Q: The target is an acyl carrier protein from Symmachiella.

Target sequence: MTREEIYVEMQQALMDVLGLDADEVEPSSRFFHDLQGESIDLLDLSFQCQKKFGIDLKFQNLTTTGFLDTDDAGNLTAASAQRFQTAYPFLDIDQLRSDPSAEGIKNMLTVDALVSMVEHALTAVSAK

Starting minibinder sequence: MEEEIEELIEEILELIYEIFYYRREIRRELKERGEEYESNFGLEDKLDELSAFYDYLFDGDEAGFDEEEMKEILESLRETLEDELEELKEEQ

Here is the predicted structure of the unmutated complex.
Amino acid sequence: MTREEIYVEMQQALMDVLGLDADEVEPSSRFFHDLQGESIDLLDLSFQCQKKFGIDLKFQNLTTTGFLDTDDAGNLTAASAQRFQTAYPFLDIDQLRSDPSAEGIKNMLTVDALVSMVEHALTAVSAK
Amino acid sequence: MEEEIEELIEEILELIYEIFYYRREIRRELKERGEEYESNFGLEDKLDELSAFYDYLFDGDEAGFDEEEMKEILESLRETLEDELEELKEEQ
Repeated sequence: MTREEIYVEMQQALMDVLGLDADEVEPSSRFFHDLQGESIDLLDLSFQCQKKFGIDLKFQNLTTTGFLDTDDAGNLTAASAQRFQTAYPFLDIDQLRSDPSAEGIKNMLTVDALVSMVEHALTAVSAK
Repeated sequence: MEEEIEELIEEILELIYEIFYYRREIRRELKERGEEYESNFGLEDKLDELSAFYDYLFDGDEAGFDEEEMKEILESLRETLEDELEELKEEQ
């Protein structure tokens, strides 16, 4: 699938899950802040994307604090930074370092980011 | 025992799909009537359990539960989801 085809499918999924019109979904729209999504909606989206794309996505893991480890000063650990970069090489790790929390991840979670996650997962399956 | 666990997984998945279907339909109906959608409408209190189940589906049992423990966990989840589905149907 092309990135544009993935975007169209993601837009439809978001419209279904969140009850949105097509013009309410833009690439820069943030799932939680702009589209008023909730964690349960992100899980619904995960099940839909598995069905639509046949890939194992774990969108809900992005908002759990167990995914990110910080030191006593609140800085992202090197191990967590490496895990994040390996899993999400298309996201800006420096942005996460400035706010290494679930809220920081929510600020990064745009429609464009969701499309990139799907695109990345599909490319990994194809490369086998 | 593996067969029982596989059947529980399939039943739980069917319940999840039905619950999300009803949740979206209720949200749509309330929007058409101009009524507020309440954030705890549906499964918000069960998010942790559902997220753990999703992880289990794709990663398997990384915690190392034995088969009886896993069956008890899945049976408890099924009961919770059956109760939630009935509540959603009553709200239609």

A: All structures and outcomes here are computed predictions, and none comes from an experiment.

Q: The binder's L50, in helix 2, rests against the target's L43. What does L50F do?

A: It ranks about the same, so the starting sequence remains the working design. The ring finds no stable partner, suggesting that the leucine's contact matters little.

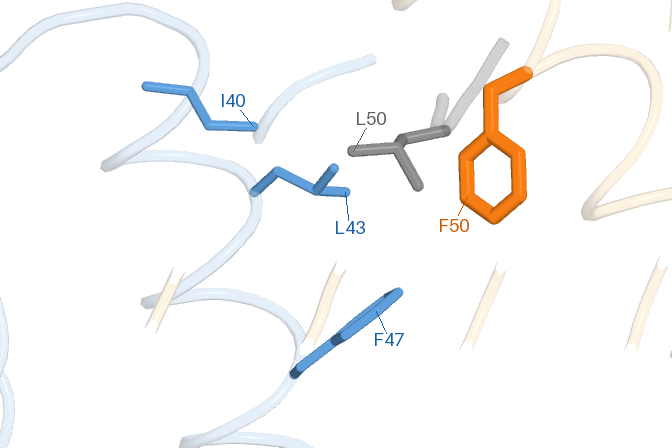
L50F near target I40, L43 and F47, with the old side chain gray, the new one orange and target residues blue. In every panel, a dashed line is a polar contact in that particular model; the text follows the consensus of the predictions, so the two can differ.

Q: What about D55S? This helix 2 aspartate only grazes target K58, Q60 and N61.

A: The calculation is indifferent, and D55 stays. Serine still skims target K58 and N61, so little seems to be at stake.

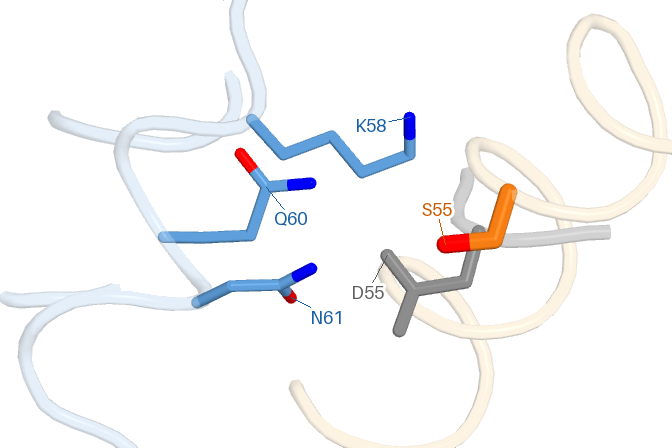
D55S beside target K58, Q60 and N61.

Q: F20, in helix 1, lies against target I40, L43, D44 and F47. How does F20N fare?

A: It is strongly disfavored and is dropped. No reliable binding arrangement emerges. A small polar amide probably cannot replace a ring covering this largely hydrophobic patch.

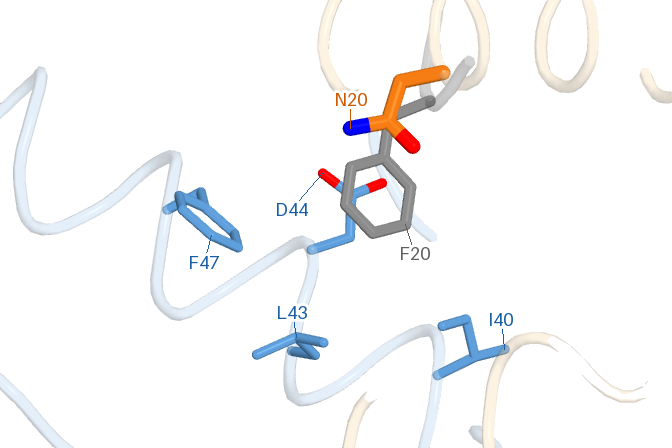
F20N, laid onto the earlier design's pose, with target I40, L43, D44 and F47.

Q: The binder's own L43, in a loop, touches target I40. And L43K?

A: It is predicted to be tolerated, without displacing the working design. Lysine makes no lasting contact, but binder F41 now meets target I40, perhaps compensating.

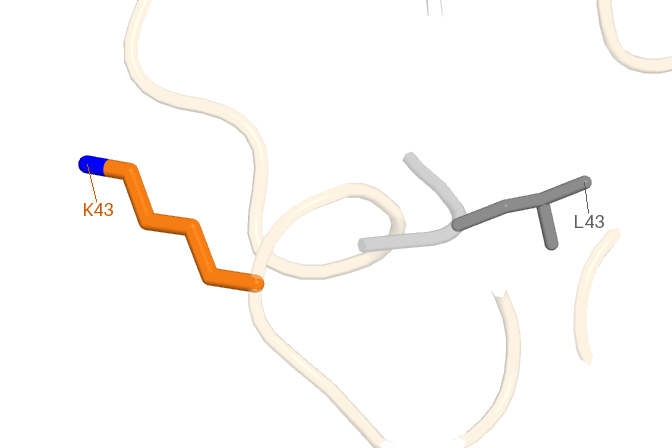
L43K, with the old binder laid onto the new pose and no target residue close enough to draw.

Q: In helix 1, L13 touches target F47, while R27 pairs with target D41, leans on L18 and hydrogen-bonds to V17's backbone. What happens with L13I/R27Y?

A: The candidate ranks worse and is set aside. Its placement is too uncertain to read contacts from. Tyrosine cannot form arginine's salt bridge, a plausible cost, but either mutation could be responsible.

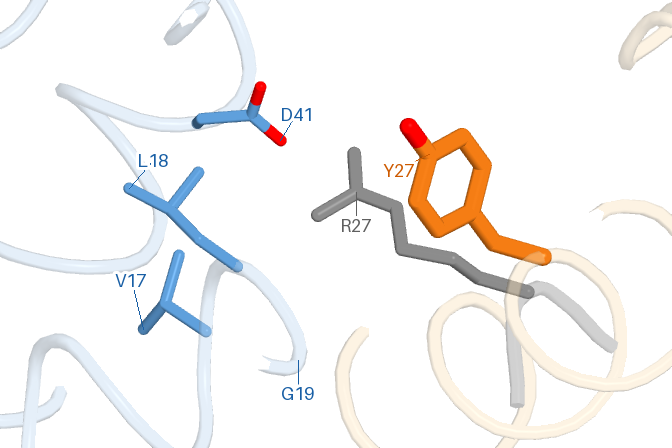
R27Y near target V17, L18, G19 and D41.

Q: And R27E alone, replacing that same partner of target D41?

A: The calculation disfavors it heavily, so R27 stays. Again there is no dependable pose. Glutamate would put a negative charge beside the target's aspartate, likely turning attraction into repulsion.

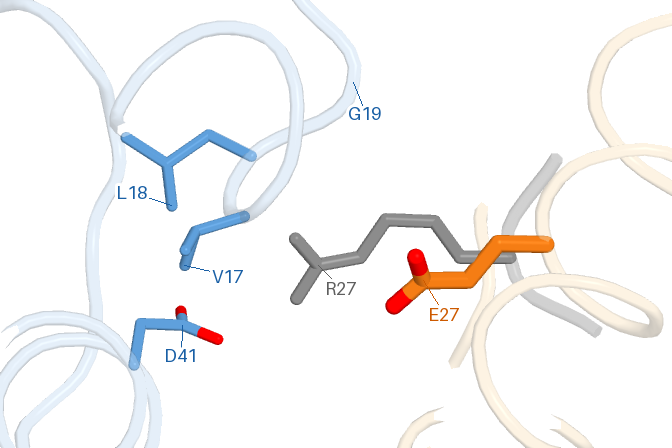
R27E, laid onto the earlier design's pose, with target V17, L18, G19 and D41.

Q: F20I/F58M changes the ring on the hydrophobic patch and a helix 2 residue touching target Q50 and D56. How does it rank?

A: Worse, and neither mutation is kept. The binder shifts: I20 only brushes target V17, D41 and D44, M58 meets target F47 and Q50, and binder R24 loses its salt bridge to target D44. Isoleucine may cover the patch poorly, though the two effects cannot be separated.

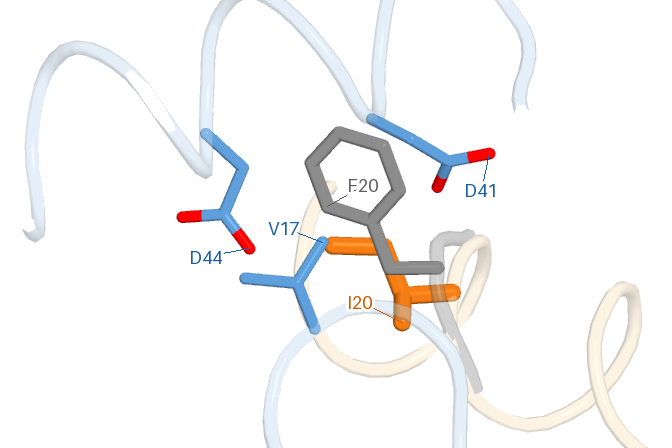
F20I, with the old binder laid onto the new pose, near target V17, D41 and D44.

Q: I16, in helix 1, contacts target F47. What comes of I16L?

A: It ranks better and becomes the working design. Leucine settles against target L43 instead. Binder R23 gains target I40, binder D48 hydrogen-bonds to target T65, and binder R27 trades the backbone of target V17 for that of Q36. Moving the side chain's branch outward may improve the fit, and leucine also suits helices better.

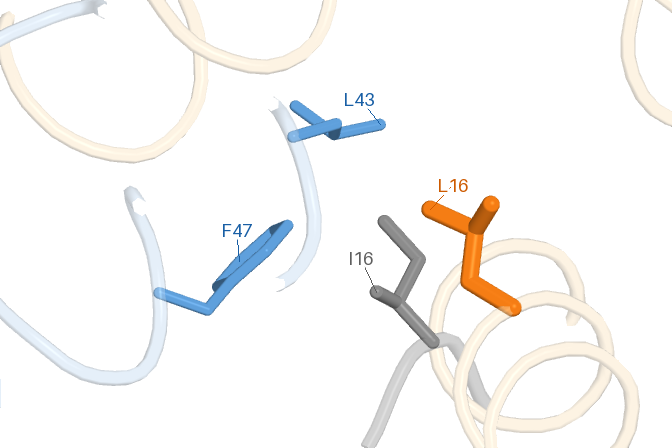
I16L beside target L43 and F47.

Q: Loop residue E44 grazes target S39, and Y54 in helix 2 lies across target L43, S46, F47 and K58. What about E44D/Y54E?

A: The ranking hardly moves, and the pair is not adopted. D44 still skims target S39, while E54 keeps target L43 and K58. Attraction to that lysine might offset the missing ring.

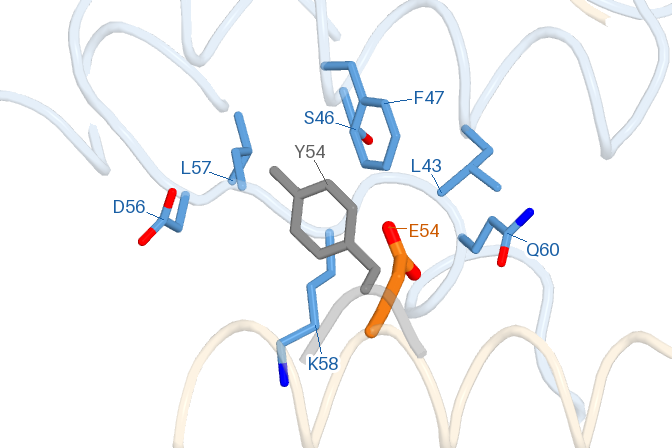
Y54E with target L43, S46, F47, K58 and their neighbors.

Q: E2, in helix 1, has no regular partner, and loop residue S39 hydrogen-bonds to target E38. How does E2D/S39P do?

A: The calculation favors it, and both mutations join the working design. D2 stays out of contact and P39 merely brushes target E38, so contacts do not explain the gain. Proline might stiffen the loop, but neither mutation is tested alone.

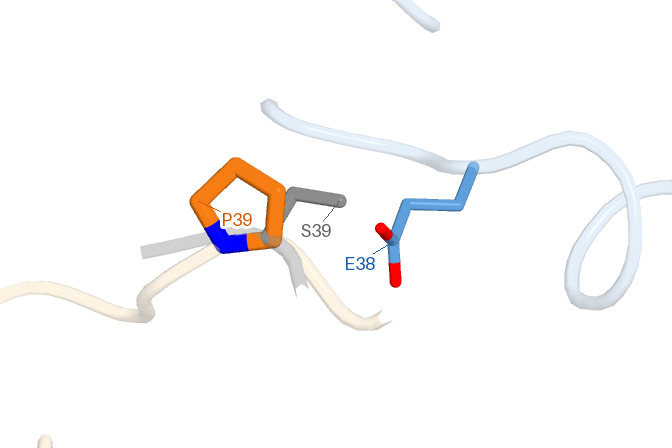
S39P next to target E38.

Q: E10, also in helix 1, makes no persistent target contact. Does E10R matter?

A: The effect is neutral, and E10 remains. Arginine finds no partner either. Elsewhere, binder E44 gains hydrogen bonds to target S39 while binder D48 loses those to T65.

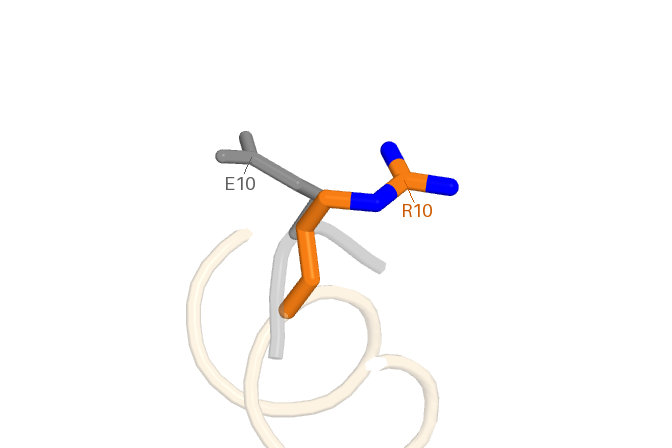
E10R, with no target residue close enough to draw.

Q: L47, in helix 2, sits against target S39. What does L47M bring?

A: It is predicted to be advantageous and is carried forward. Methionine reaches both target S39 and I40, and binder E44 hydrogen-bonds to target S39. The longer, flexible chain probably fits this edge of the hydrophobic patch better.

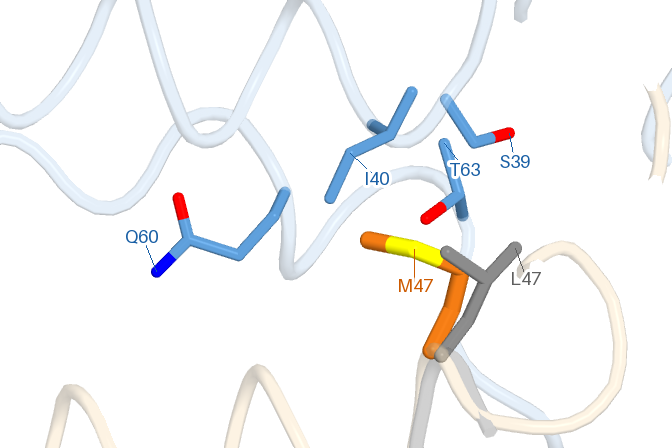
L47M with target S39, I40, Q60 and T63.

Q: R24, in helix 1, touches target D16 and V17 and forms a salt bridge with D44. Loop residue F41 skims target E38. What about R24P/F41K?

A: This candidate ranks worse and is discarded. P24 only grazes target D16 through G19, and K41 holds no contact. The lost salt bridge is a suspect, though the pair cannot establish that.

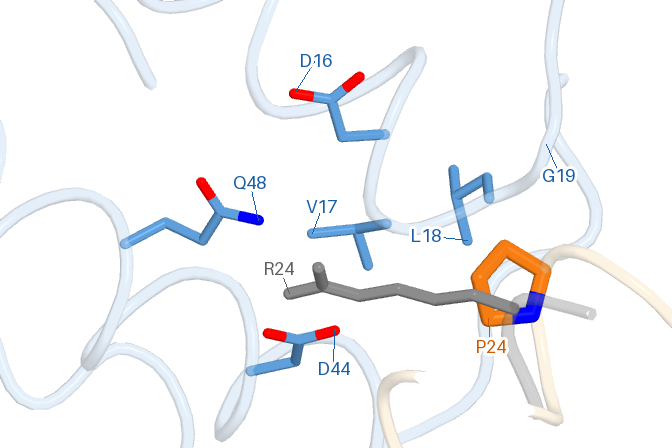
R24P near target D16, V17, L18, G19 and D44.

Q: E14, in helix 1, has no steady partner. And E14D?

A: It comes out about level, leaving the working design unchanged. Aspartate makes no contact either, which probably explains the indifference.

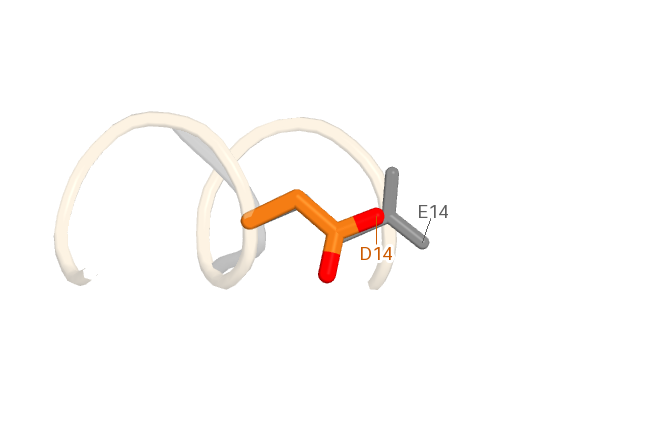
E14D, with no target residue near enough to show.

Q: What does R24P do by itself, replacing the partner of target D16, V17 and D44?

A: It is predicted to be damaging even without F41K, so R24 stays. The salt bridge disappears, and binder Y17 again loses target F47. Proline also lacks the backbone hydrogen a helix needs, so both charge and shape may contribute.

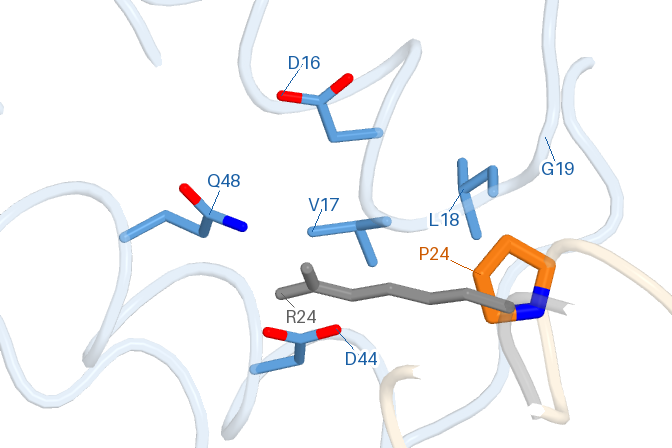
R24P alone, near target D16, V17, L18, G19 and D44.

Q: D48, in helix 2, rests on target T65 and hydrogen-bonds to its side chain and backbone. How does D48T fare?

A: The calculation disfavors it, and D48 is retained. Threonine keeps no stable contact, and hydrogen bonds from binder E44 to the backbone of target S39 and from binder S51 to target N61 vanish. This wider loosening may matter, since other candidates lose the T65 bonds without penalty.

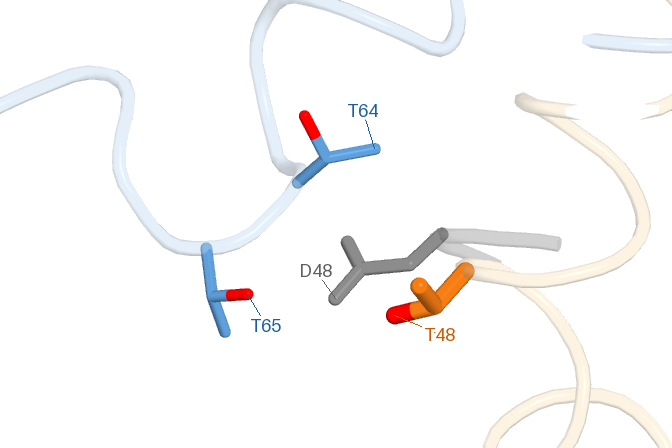
D48T beside target T64 and T65.

Q: Which design is best overall?

A: The one carrying E2D/I16L/S39P/L47M. It ranks far better than the start, with a confidently predicted interface.

Its sequence: MDEEIEELIEEILELLYEIFYYRREIRRELKERGEEYEPNFGLEDKMDELSAFYDYLFDGDEAGFDEEEMKEILESLRETLEDELEELKEEQ

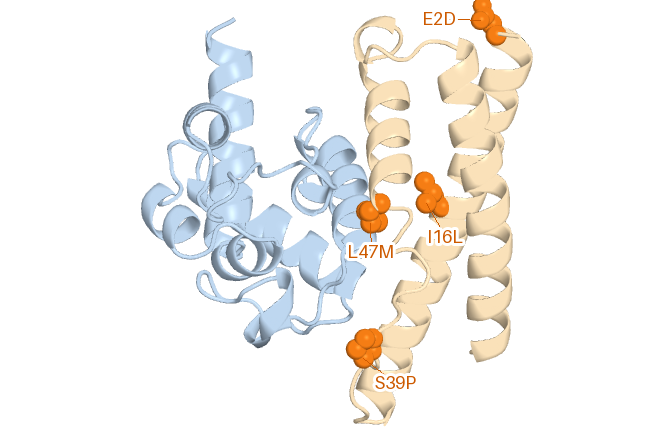
The final complex, with the target pale blue, the binder pale orange and side chains that differ from the start as orange spheres.

Q: What does this target want from a binder?

A: The predictions favor hydrophobic cover over target I40, L43 and F47: a large ring at binder position 20, leucine at 16 and methionine at 47, with L13, Y17 and F58 also meeting target F47.

Beside that patch, they favor positive charges facing the target's acids. Binder R27 pairs with target D41 and R24 with D44, while R23 and K31, never mutated here, add further salt bridges. Aspartate is preferred over threonine at binder 48, opposite target T65.

Binder positions 10, 14, 43, 50 and 55 accept the substitutions tried, as do 44 and 54 together. The predictions argue against a small polar residue at 20, a negative charge at 27 and proline at 24.